# Side-chain changes in a minibinder against an archaeal PPC domain-containing protein

The target was a PPC domain-containing protein from Archaea.

Target sequence: MLYAEQGTSFVLRLEQGDDILKTLKQFADSQKIRAAFFEGIGSLYKARLGHYDFKDTRTYKYETFDEDLEILTLSGNVSTMNQQALPHAHATLGRRDFSVIGGHLEEGSLANMVEVNLARLPGKLEKAKDSNLGLNLLQLSRKF

Starting minibinder sequence: SRIEELARQAVQALMDNDEEAFQAAVRELGEEYGLSPEQVKESALNVKSQYYHQGADIDVEQFFENAAN

Modelled complex:
């Protein structure tokens, strides 16, 4: 992975074989990033996608795509949990026939080449479990 | 049970970034229970994802449901 610092942001280039989430976590930990949003473009040769069932099971379904995929969108944020960076990403991906798939981007998704704009936020964002939805959610205030 | 212990070891190894421990669990699950390395990795990653997204304990029932093919 390569990077350049650009004011409060970083531009990253993930290289062939880099795991998207593992690389983002490792970078955020190395830079002591506790709050950020990111977006990216590029290509994957393996994608693991997840989809949460809010209605019935309150669990994820997973699927693996072993093929070259164009990143149409890659977006997410970096928060903290247990004092470590926790990236959370969603993607839409173009297939060889130009059809589109998407969902949660999971660990095990591997870059051909990916360029990321990581925009730091001041302070920190923390996640904790929300028993109502059964998910770890950002801890935010209700009032302003 | 032994298979449940090995599944927990595989998941914990991924969470710790301990490749040597992960490969040891893969080997034992393959030798004793016939799981392929790919089945073990996919199942362990799915359980790790549930831990990250839901804050749940490691649930080895999900590990075996994913590996039952």
């Amino acid at each position: 992975m390569l990077y350049a610092e650009q004011g409060t942001s970083f531009v990253l280039r993930l290289e062939q074989g880099d795991d998207i989430l593992k690389t983002l976590k490792q970078f955020a930990d190395s830079q002591k990033i506790r709050a950020a949003f990111f977006e990216g473009i590029g290509s994957l040769y393996k994608a693991r996608l997840g989809h949460y069932d809010f209605k019935d099971t309150r669990t994820y379904k997973y699927e693996t795509f072993d093929e070259d995929l164009e990143i149409l969108t890659l977006s997410g944020n970096v928060s903290t949990m247990n004092q470590q960076a926790l990236p959370h990403a969603h993607a839409t991906l173009g297939r060889r026939d130009f059809s589109v798939i998407g969902g949660h981007l999971e660990e095990g998704s591997l870059a051909n080449m990916v360029e990321v704009n990581l925009a730091r936020l001041p302070g920190k964002l923390e996640k904790a479990k929300d028993s109502n939805l059964g998910l770890n959610l950002l801890q935010l205030s209700r009032k302003f | 049970s032994r298979i449940e212990e090995l599944a927990r070891q595989a998941v914990q190894a991924l969470m710790d970034n301990d490749e040597e421990a992960f490969q040891a669990a893969v080997r034992e699950l393959g030798e004793e229970y016939g799981l392929s390395p790919e089945q073990v990795k996919e199942s362990a990653l799915n359980v790790k994802s549930q831990y990250y997204h839901q804050g749940a304990d490691i649930d080895v029932e999900q590990f075996f449901e994913n590996a039952a093919n």

All structures were computed rather than measured, and each outcome reflects how a predicted interface was rated.

## 1. Y51E+Y52F+H53F

The variant Y51E+Y52F+H53F ranked far lower than the starting design, which served as the template. In the template's third helix, Y51 grazed target N82 and N136, and Y52 lay against target M81 and L86. Binder H53 rested on target Y60, hydrogen-bonded to target E106 and shared a backbone hydrogen bond with target N136. Phenylalanine cannot reproduce histidine's side-chain hydrogen bond, which may have contributed, but the variant could not be placed reliably on the target.

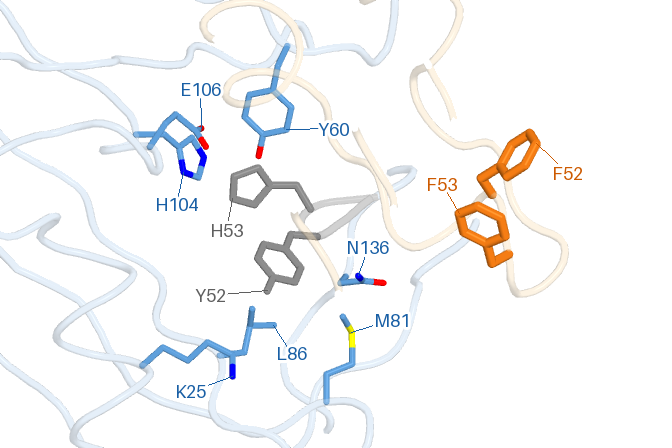
H53F and Y52F overlaid on the template's pose near target Y60, M81, L86 and E106, with old side chains gray, new ones orange and target residues blue. Dashes in these pictures mark polar contacts in a single prediction; some don't hold up in repeat predictions, and the text doesn't count them.

## 2. L45V+N46I+Q54R

With L45V+N46I+Q54R, the modelled interaction became weaker. V45 kept leucine's packing against target R48 and E107. Binder N46 had hydrogen-bonded to target R48 and contacted target Y62, whereas the nonpolar I46 only brushed R48. R54 retained glutamine's hydrogen bond to the backbone of target R58 but lost the bonds to target G134 and K129. These polar losses probably outweighed new contacts from binder M15 and N17 to target Q84 and K25.

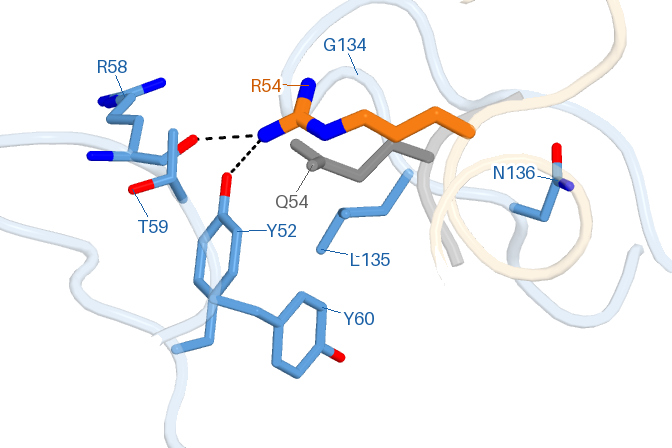
Q54R beside target R58, Y60, G134 and L135.

## 3. L45T+S49Q+Y52H

The predicted effect of L45T+S49Q+Y52H was strongly negative, and no dependable binding arrangement emerged. The template's small S49 sat against target Y62 and hydrogen-bonded to both it and target E106. Glutamine may be too long for that space, although the simultaneous shrinking of two packing residues, binder L45 and Y52, left the cause unresolved.

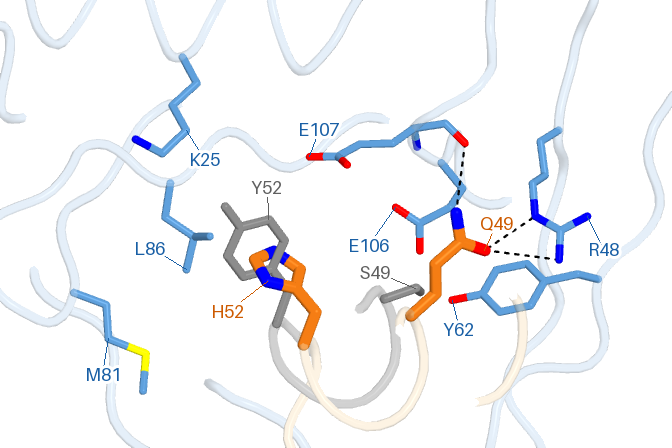
S49Q and Y52H among target Y62, M81, L86 and E106.

## 4. K48R+S49F+H53S

Introducing K48R+S49F+H53S made the modelled interaction much weaker and left the binder's position uncertain. Binder K48 had formed a salt bridge with target E107, which arginine could in principle preserve. The other changes seem more disruptive: F49 put a bulky ring in place of a hydrogen-bonding hydroxyl, and S53 removed the ring that lay against target Y60.

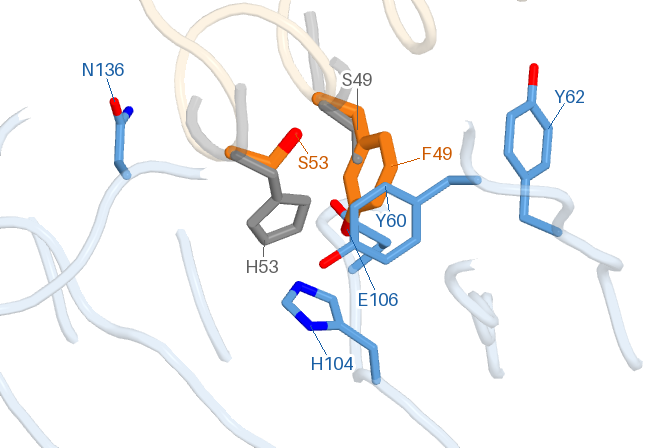
H53S and S49F near target Y60, Y62, H104 and E106.

## 5. S49N+H53L+Q54E

The combination S49N+H53L+Q54E ranked far below the template, with no trustworthy placement from which to read new contacts. It altered both binder residues that hydrogen-bonded to target E106, and leucine has no polar side-chain group to offer that carboxylate. E54 also lacked glutamine's amide donor, a likely disadvantage beside the backbone of target R58 and G134.

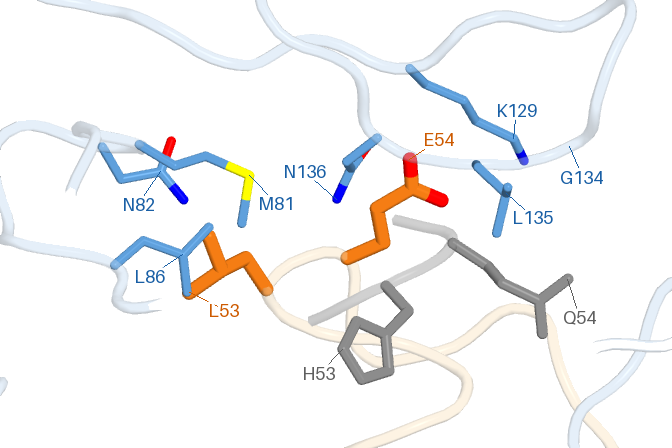
Q54E and H53L overlaid on the template's pose near target L86, K129, G134 and N136.

## 6. L45I+Y51L+Q54D

L45I+Y51L+Q54D had a large negative predicted effect, and the complex was poorly defined. I45 remained hydrophobic, and L51 replaced a tyrosine that made only light contact. D54, shorter than glutamine and negatively charged, probably could not maintain the hydrogen bonds to the target backbone, though its contribution was not isolated.

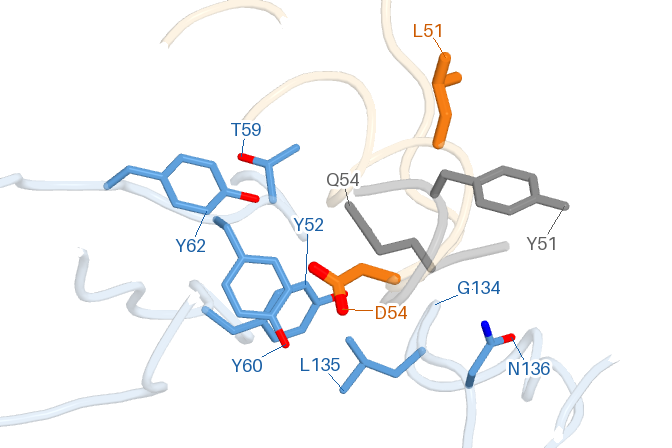
Q54D and Y51L overlaid on the template's pose near target Y60, G134, L135 and N136.

## 7. L45F+K48T+Y52Q

The modelled interaction weakened sharply with L45F+K48T+Y52Q, and the binder found no convincing position. Binder L45 and K48 had both leaned on target E107. Threonine could not replace lysine's salt bridge, and phenylalanine may have crowded the same patch. Q52 also removed the ring beside target M81 and L86, with an effect that could not be separated from the others.

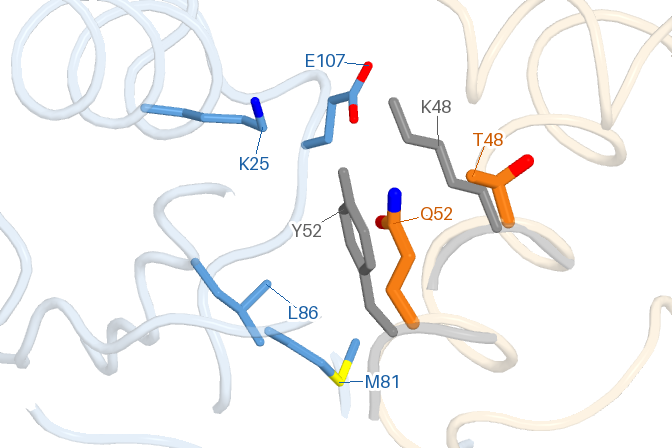
Y52Q and K48T overlaid on the template's pose near target M81, L86 and E107.

## 8. E42D+L45Q+Q54D

The variant carrying E42D+L45Q+Q54D ranked much lower, and its contacts could not be assigned. In the template, E42 hydrogen-bonded to target T64 and Q54 reached the target backbone. Shortening both to aspartate may have put those partners out of reach, while Q45 offered less nonpolar surface than leucine to the aliphatic parts of target R48 and E107.

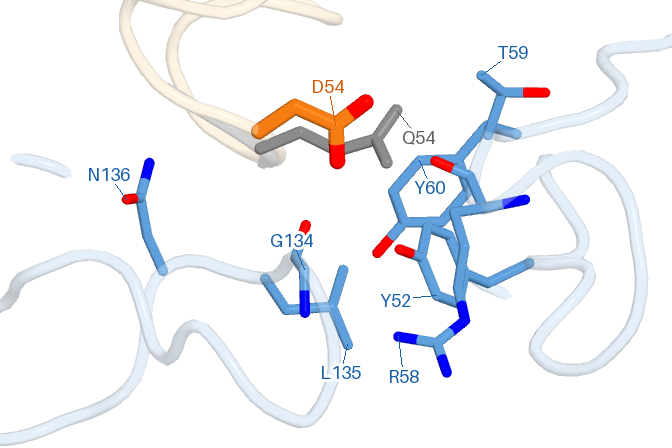
Q54D beside target R58, Y60, G134 and L135.

## 9. E42K+L45M+G55P

For E42K+L45M+G55P, the predicted effect was strongly negative, with no reliable docked arrangement. K42 reversed a charge in the neighbourhood of target R48 and may have been repelled, while M45 replaced a branched packing residue with a more flexible one. Binder G55, in the loop after the third helix, had only skimmed target K129 and N136, so any cost of proline might have come from restricting the backbone.

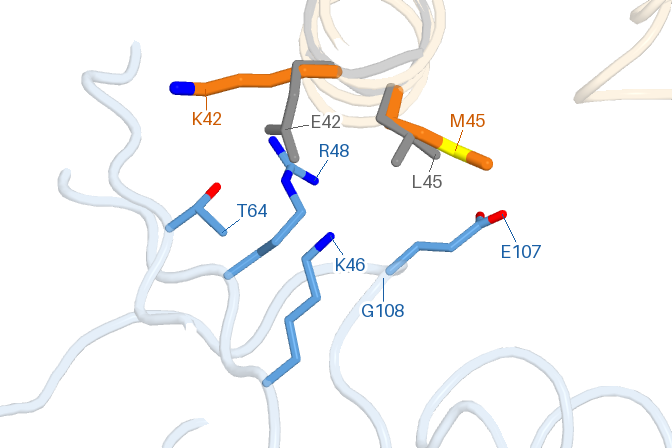
L45M and E42K overlaid on the template's pose near target K46, R48, T64 and E107.

## 10. S43V+N46D+A56P

S43V+N46D+A56P ranked about level with the template and was not carried forward. Binder positions 43 and 56 had no persistent target contact before or after. D46 exchanged asparagine's hydrogen bond to target R48 for a salt bridge and stayed against target Y62, though without the backbone hydrogen bond. Binder N17 gained contacts with target K25 and Q84, and binder E19 paired with target K22. The additional contacts brought no clear predicted gain.

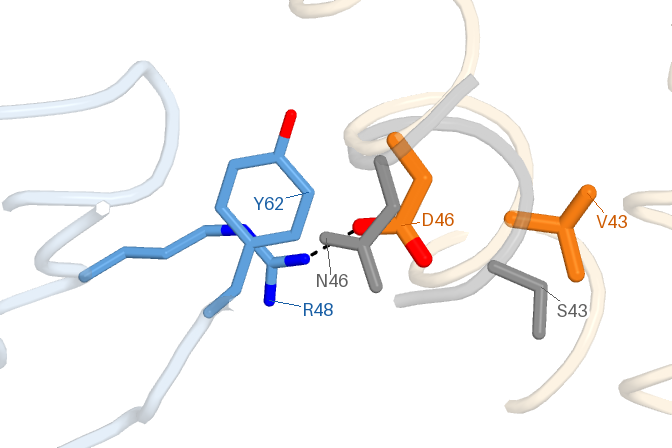
N46D and S43V with target R48 and Y62.

## 11. Q39E+N46D+S49G

The changes Q39E+N46D+S49G weakened the modelled interaction and left its geometry in doubt. Binder Q39 had made no lasting target contact, and D46 had been tolerated in variant 10. Suspicion therefore fell on G49, which lacked the hydroxyl that bonded to target Y62 and E106 and may also have destabilized the helix.

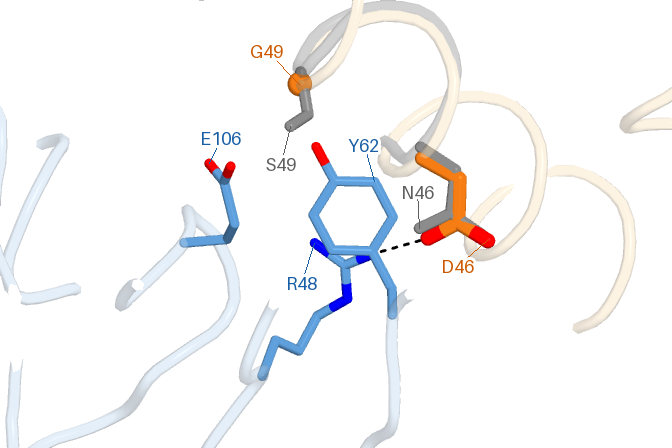
N46D and S49G near target R48, Y62 and E106.

## 12. N46I+Y52E+G55Y

With N46I+Y52E+G55Y, the design ranked far lower and could not be positioned with confidence. The isoleucine side chain at 46 could not hydrogen-bond to target R48. E52 brought a charge to the position facing hydrophobic target M81 and L86, and Y55 added bulk to a loop that had held glycine. Any of these could have contributed.

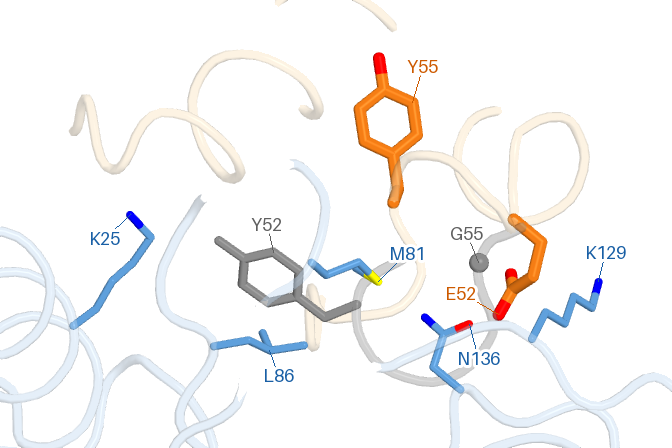
Y52E and G55Y overlaid on the template's pose near target M81, L86, K129 and N136.

## 13. S49H+Y52L+H53L

S49H+Y52L+H53L gave a much weaker modelled interaction without a credible binding mode. L52 remained chemically compatible with target M81 and L86. As in variants 4 and 5, however, both hydrogen-bond partners of target E106 were replaced, consistent with a preference for a small serine and a polar ring at this part of the site.

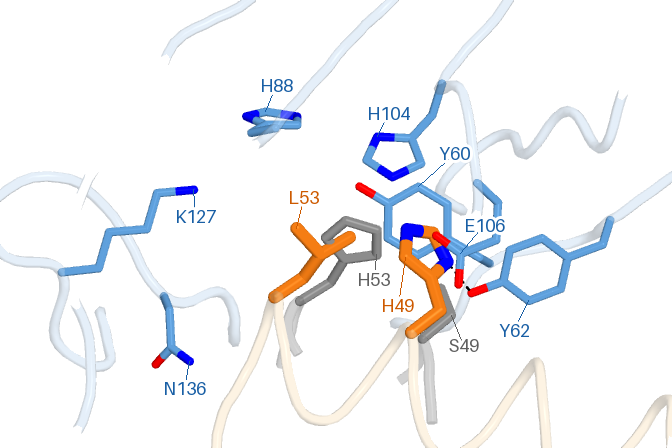
H53L and S49H among target Y60, Y62, H104 and E106.

## 14. L45Y+Y51Q+H53A

The changes L45Y+Y51Q+H53A had a large negative predicted effect, and the new contacts were uncertain. A53 could supply neither histidine's packing against target Y60 nor its hydrogen bond to target E106. The larger Y45 may also have fitted poorly between target R48 and E107, whereas Q51 replaced only a marginal contact.

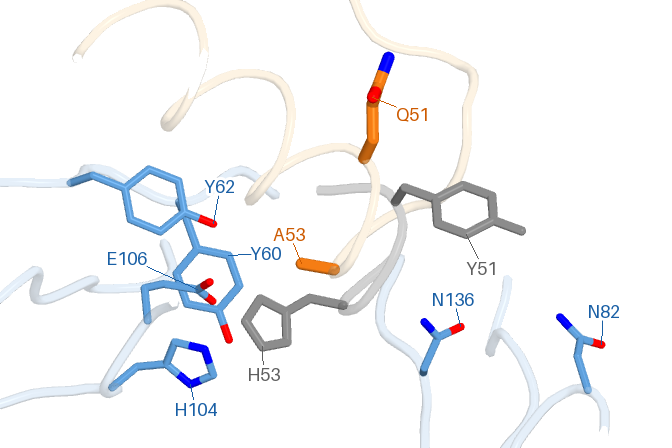
H53A and Y51Q near target Y60, N82, E106 and N136.

## 15. Y52W+H53R+Q54Y

The variant Y52W+H53R+Q54Y ranked much lower than the template and had no well-supported orientation. The three original residues had all taken part in backbone hydrogen bonds, with target N136 or K129. Three larger side chains in a row may have kept the end of the helix from approaching closely enough to form them.

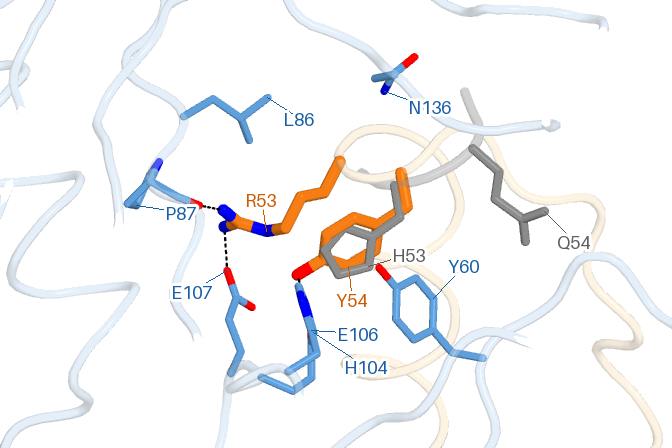
Q54Y and H53R near target Y60, L86, H104, E106 and N136.

## 16. R27K+N46T+Y52N

With R27K+N46T+Y52N, the modelled interaction became stronger, and this variant became the template. Binder position 27 had no sustained target contact with either residue. T46 kept a hydrogen bond to target R48 and packing against target Y62, plausibly because threonine offers both a hydroxyl and a methyl group. N52 lost contact with target M81 but still touched target L86 and kept the backbone hydrogen bond to target N136, so an aromatic ring was not required.

Elsewhere, binder M15 and N17 engaged target Q84, and N17 bonded to target K25. Binder E38 no longer lay near the like-charged target D66, and binder S49 lost its hydrogen bond to target Y62. The same peripheral gains had appeared in the lower-ranked variant 2, so the contacts did not fully explain the improvement.

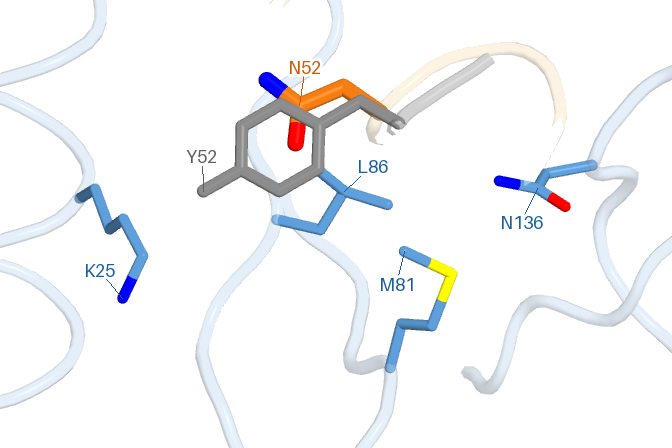
Y52N beside target K25, M81, L86 and N136.

## 17. E19D+Q50E+Q54M

Adding E19D+Q50E+Q54M to the new template had a large positive predicted effect, and all three changes were kept. Binder position 19 made no consistent target contact in either form, and E50 preserved glutamine's hydrogen bond and packing with target Y62.

The clearest difference was at binder position 54. Methionine gave up the hydrogen bonds to the backbone of target R58 and G134 and settled against target Y52, Y60 and L135, retaining the backbone bond to target K129. A flexible nonpolar chain suits such an aromatic and aliphatic pocket, making this a plausible source of the gain, although Q54M was not tested alone.

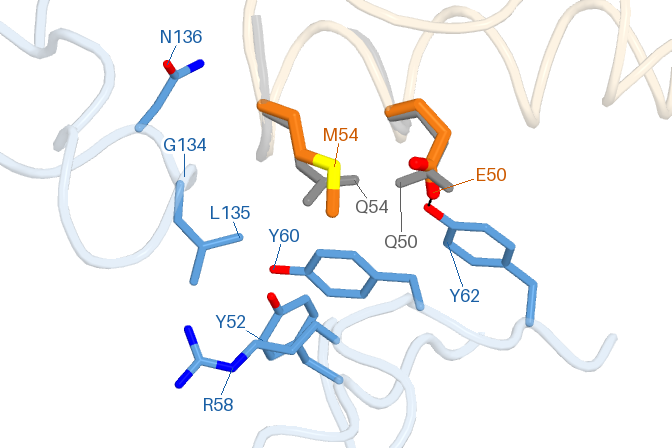
Q54M and Q50E among target Y52, Y60, Y62 and L135.

## Final design and target preferences

Variant 17 was the best design overall. It carried E19D+R27K+N46T+Q50E+Y52N+Q54M, ranked far higher than the starting design and had a confidently predicted interface.

Final minibinder sequence: SRIEELARQAVQALMDNDDEAFQAAVKELGEEYGLSPEQVKESALTVKSEYNHMGADIDVEQFFENAAN

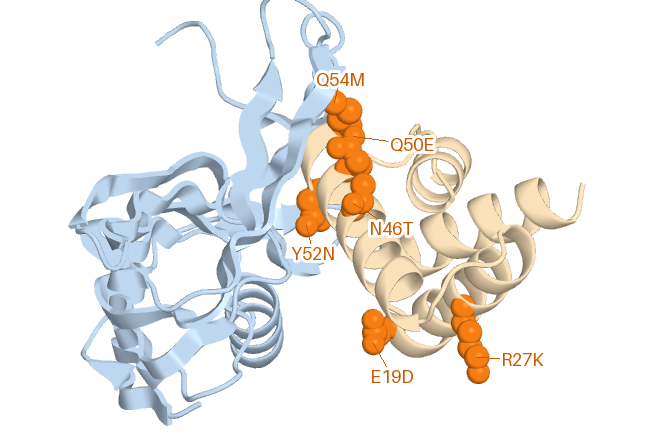
The final complex, with the target pale blue, the binder pale orange and side chains that differ from the start shown as orange spheres.

The predictions favored an interface carried by the binder's third helix, although changes always came in groups and single-position preferences remain inferences. At its centre, a small hydroxyl residue, S49, lay against target Y62 and bonded to target R48 and E106. A polar ring, H53, bonded to target Y60 and E106 and touched target H104. Every variant that replaced either residue ranked lower.

Around target R48 and E107, the favored binder had an acidic E42 and a basic K48 to form the respective salt bridges, with L45 packing between them. Position 46 suited a short polar residue able to engage target R48, and position 50 a glutamate or glutamine against target Y62. At the helix end, Y51 contacted target M81 and N82, a neutral asparagine or tyrosine at 52 met target L86, and the flexible, hydrophobic M54 met target Y52, Y60 and L135. Backbone hydrogen bonds to target N136 and K129 accompanied this packing, and binder L14, M15 and N17 added a second patch at target Q84 and K25.

The predictions argued against combinations that replaced L45, removed the charge at binder position 48 or reversed it at 42, placed isoleucine at 46, put a charged or aromatic residue at 54, or replaced the loop glycine at 55.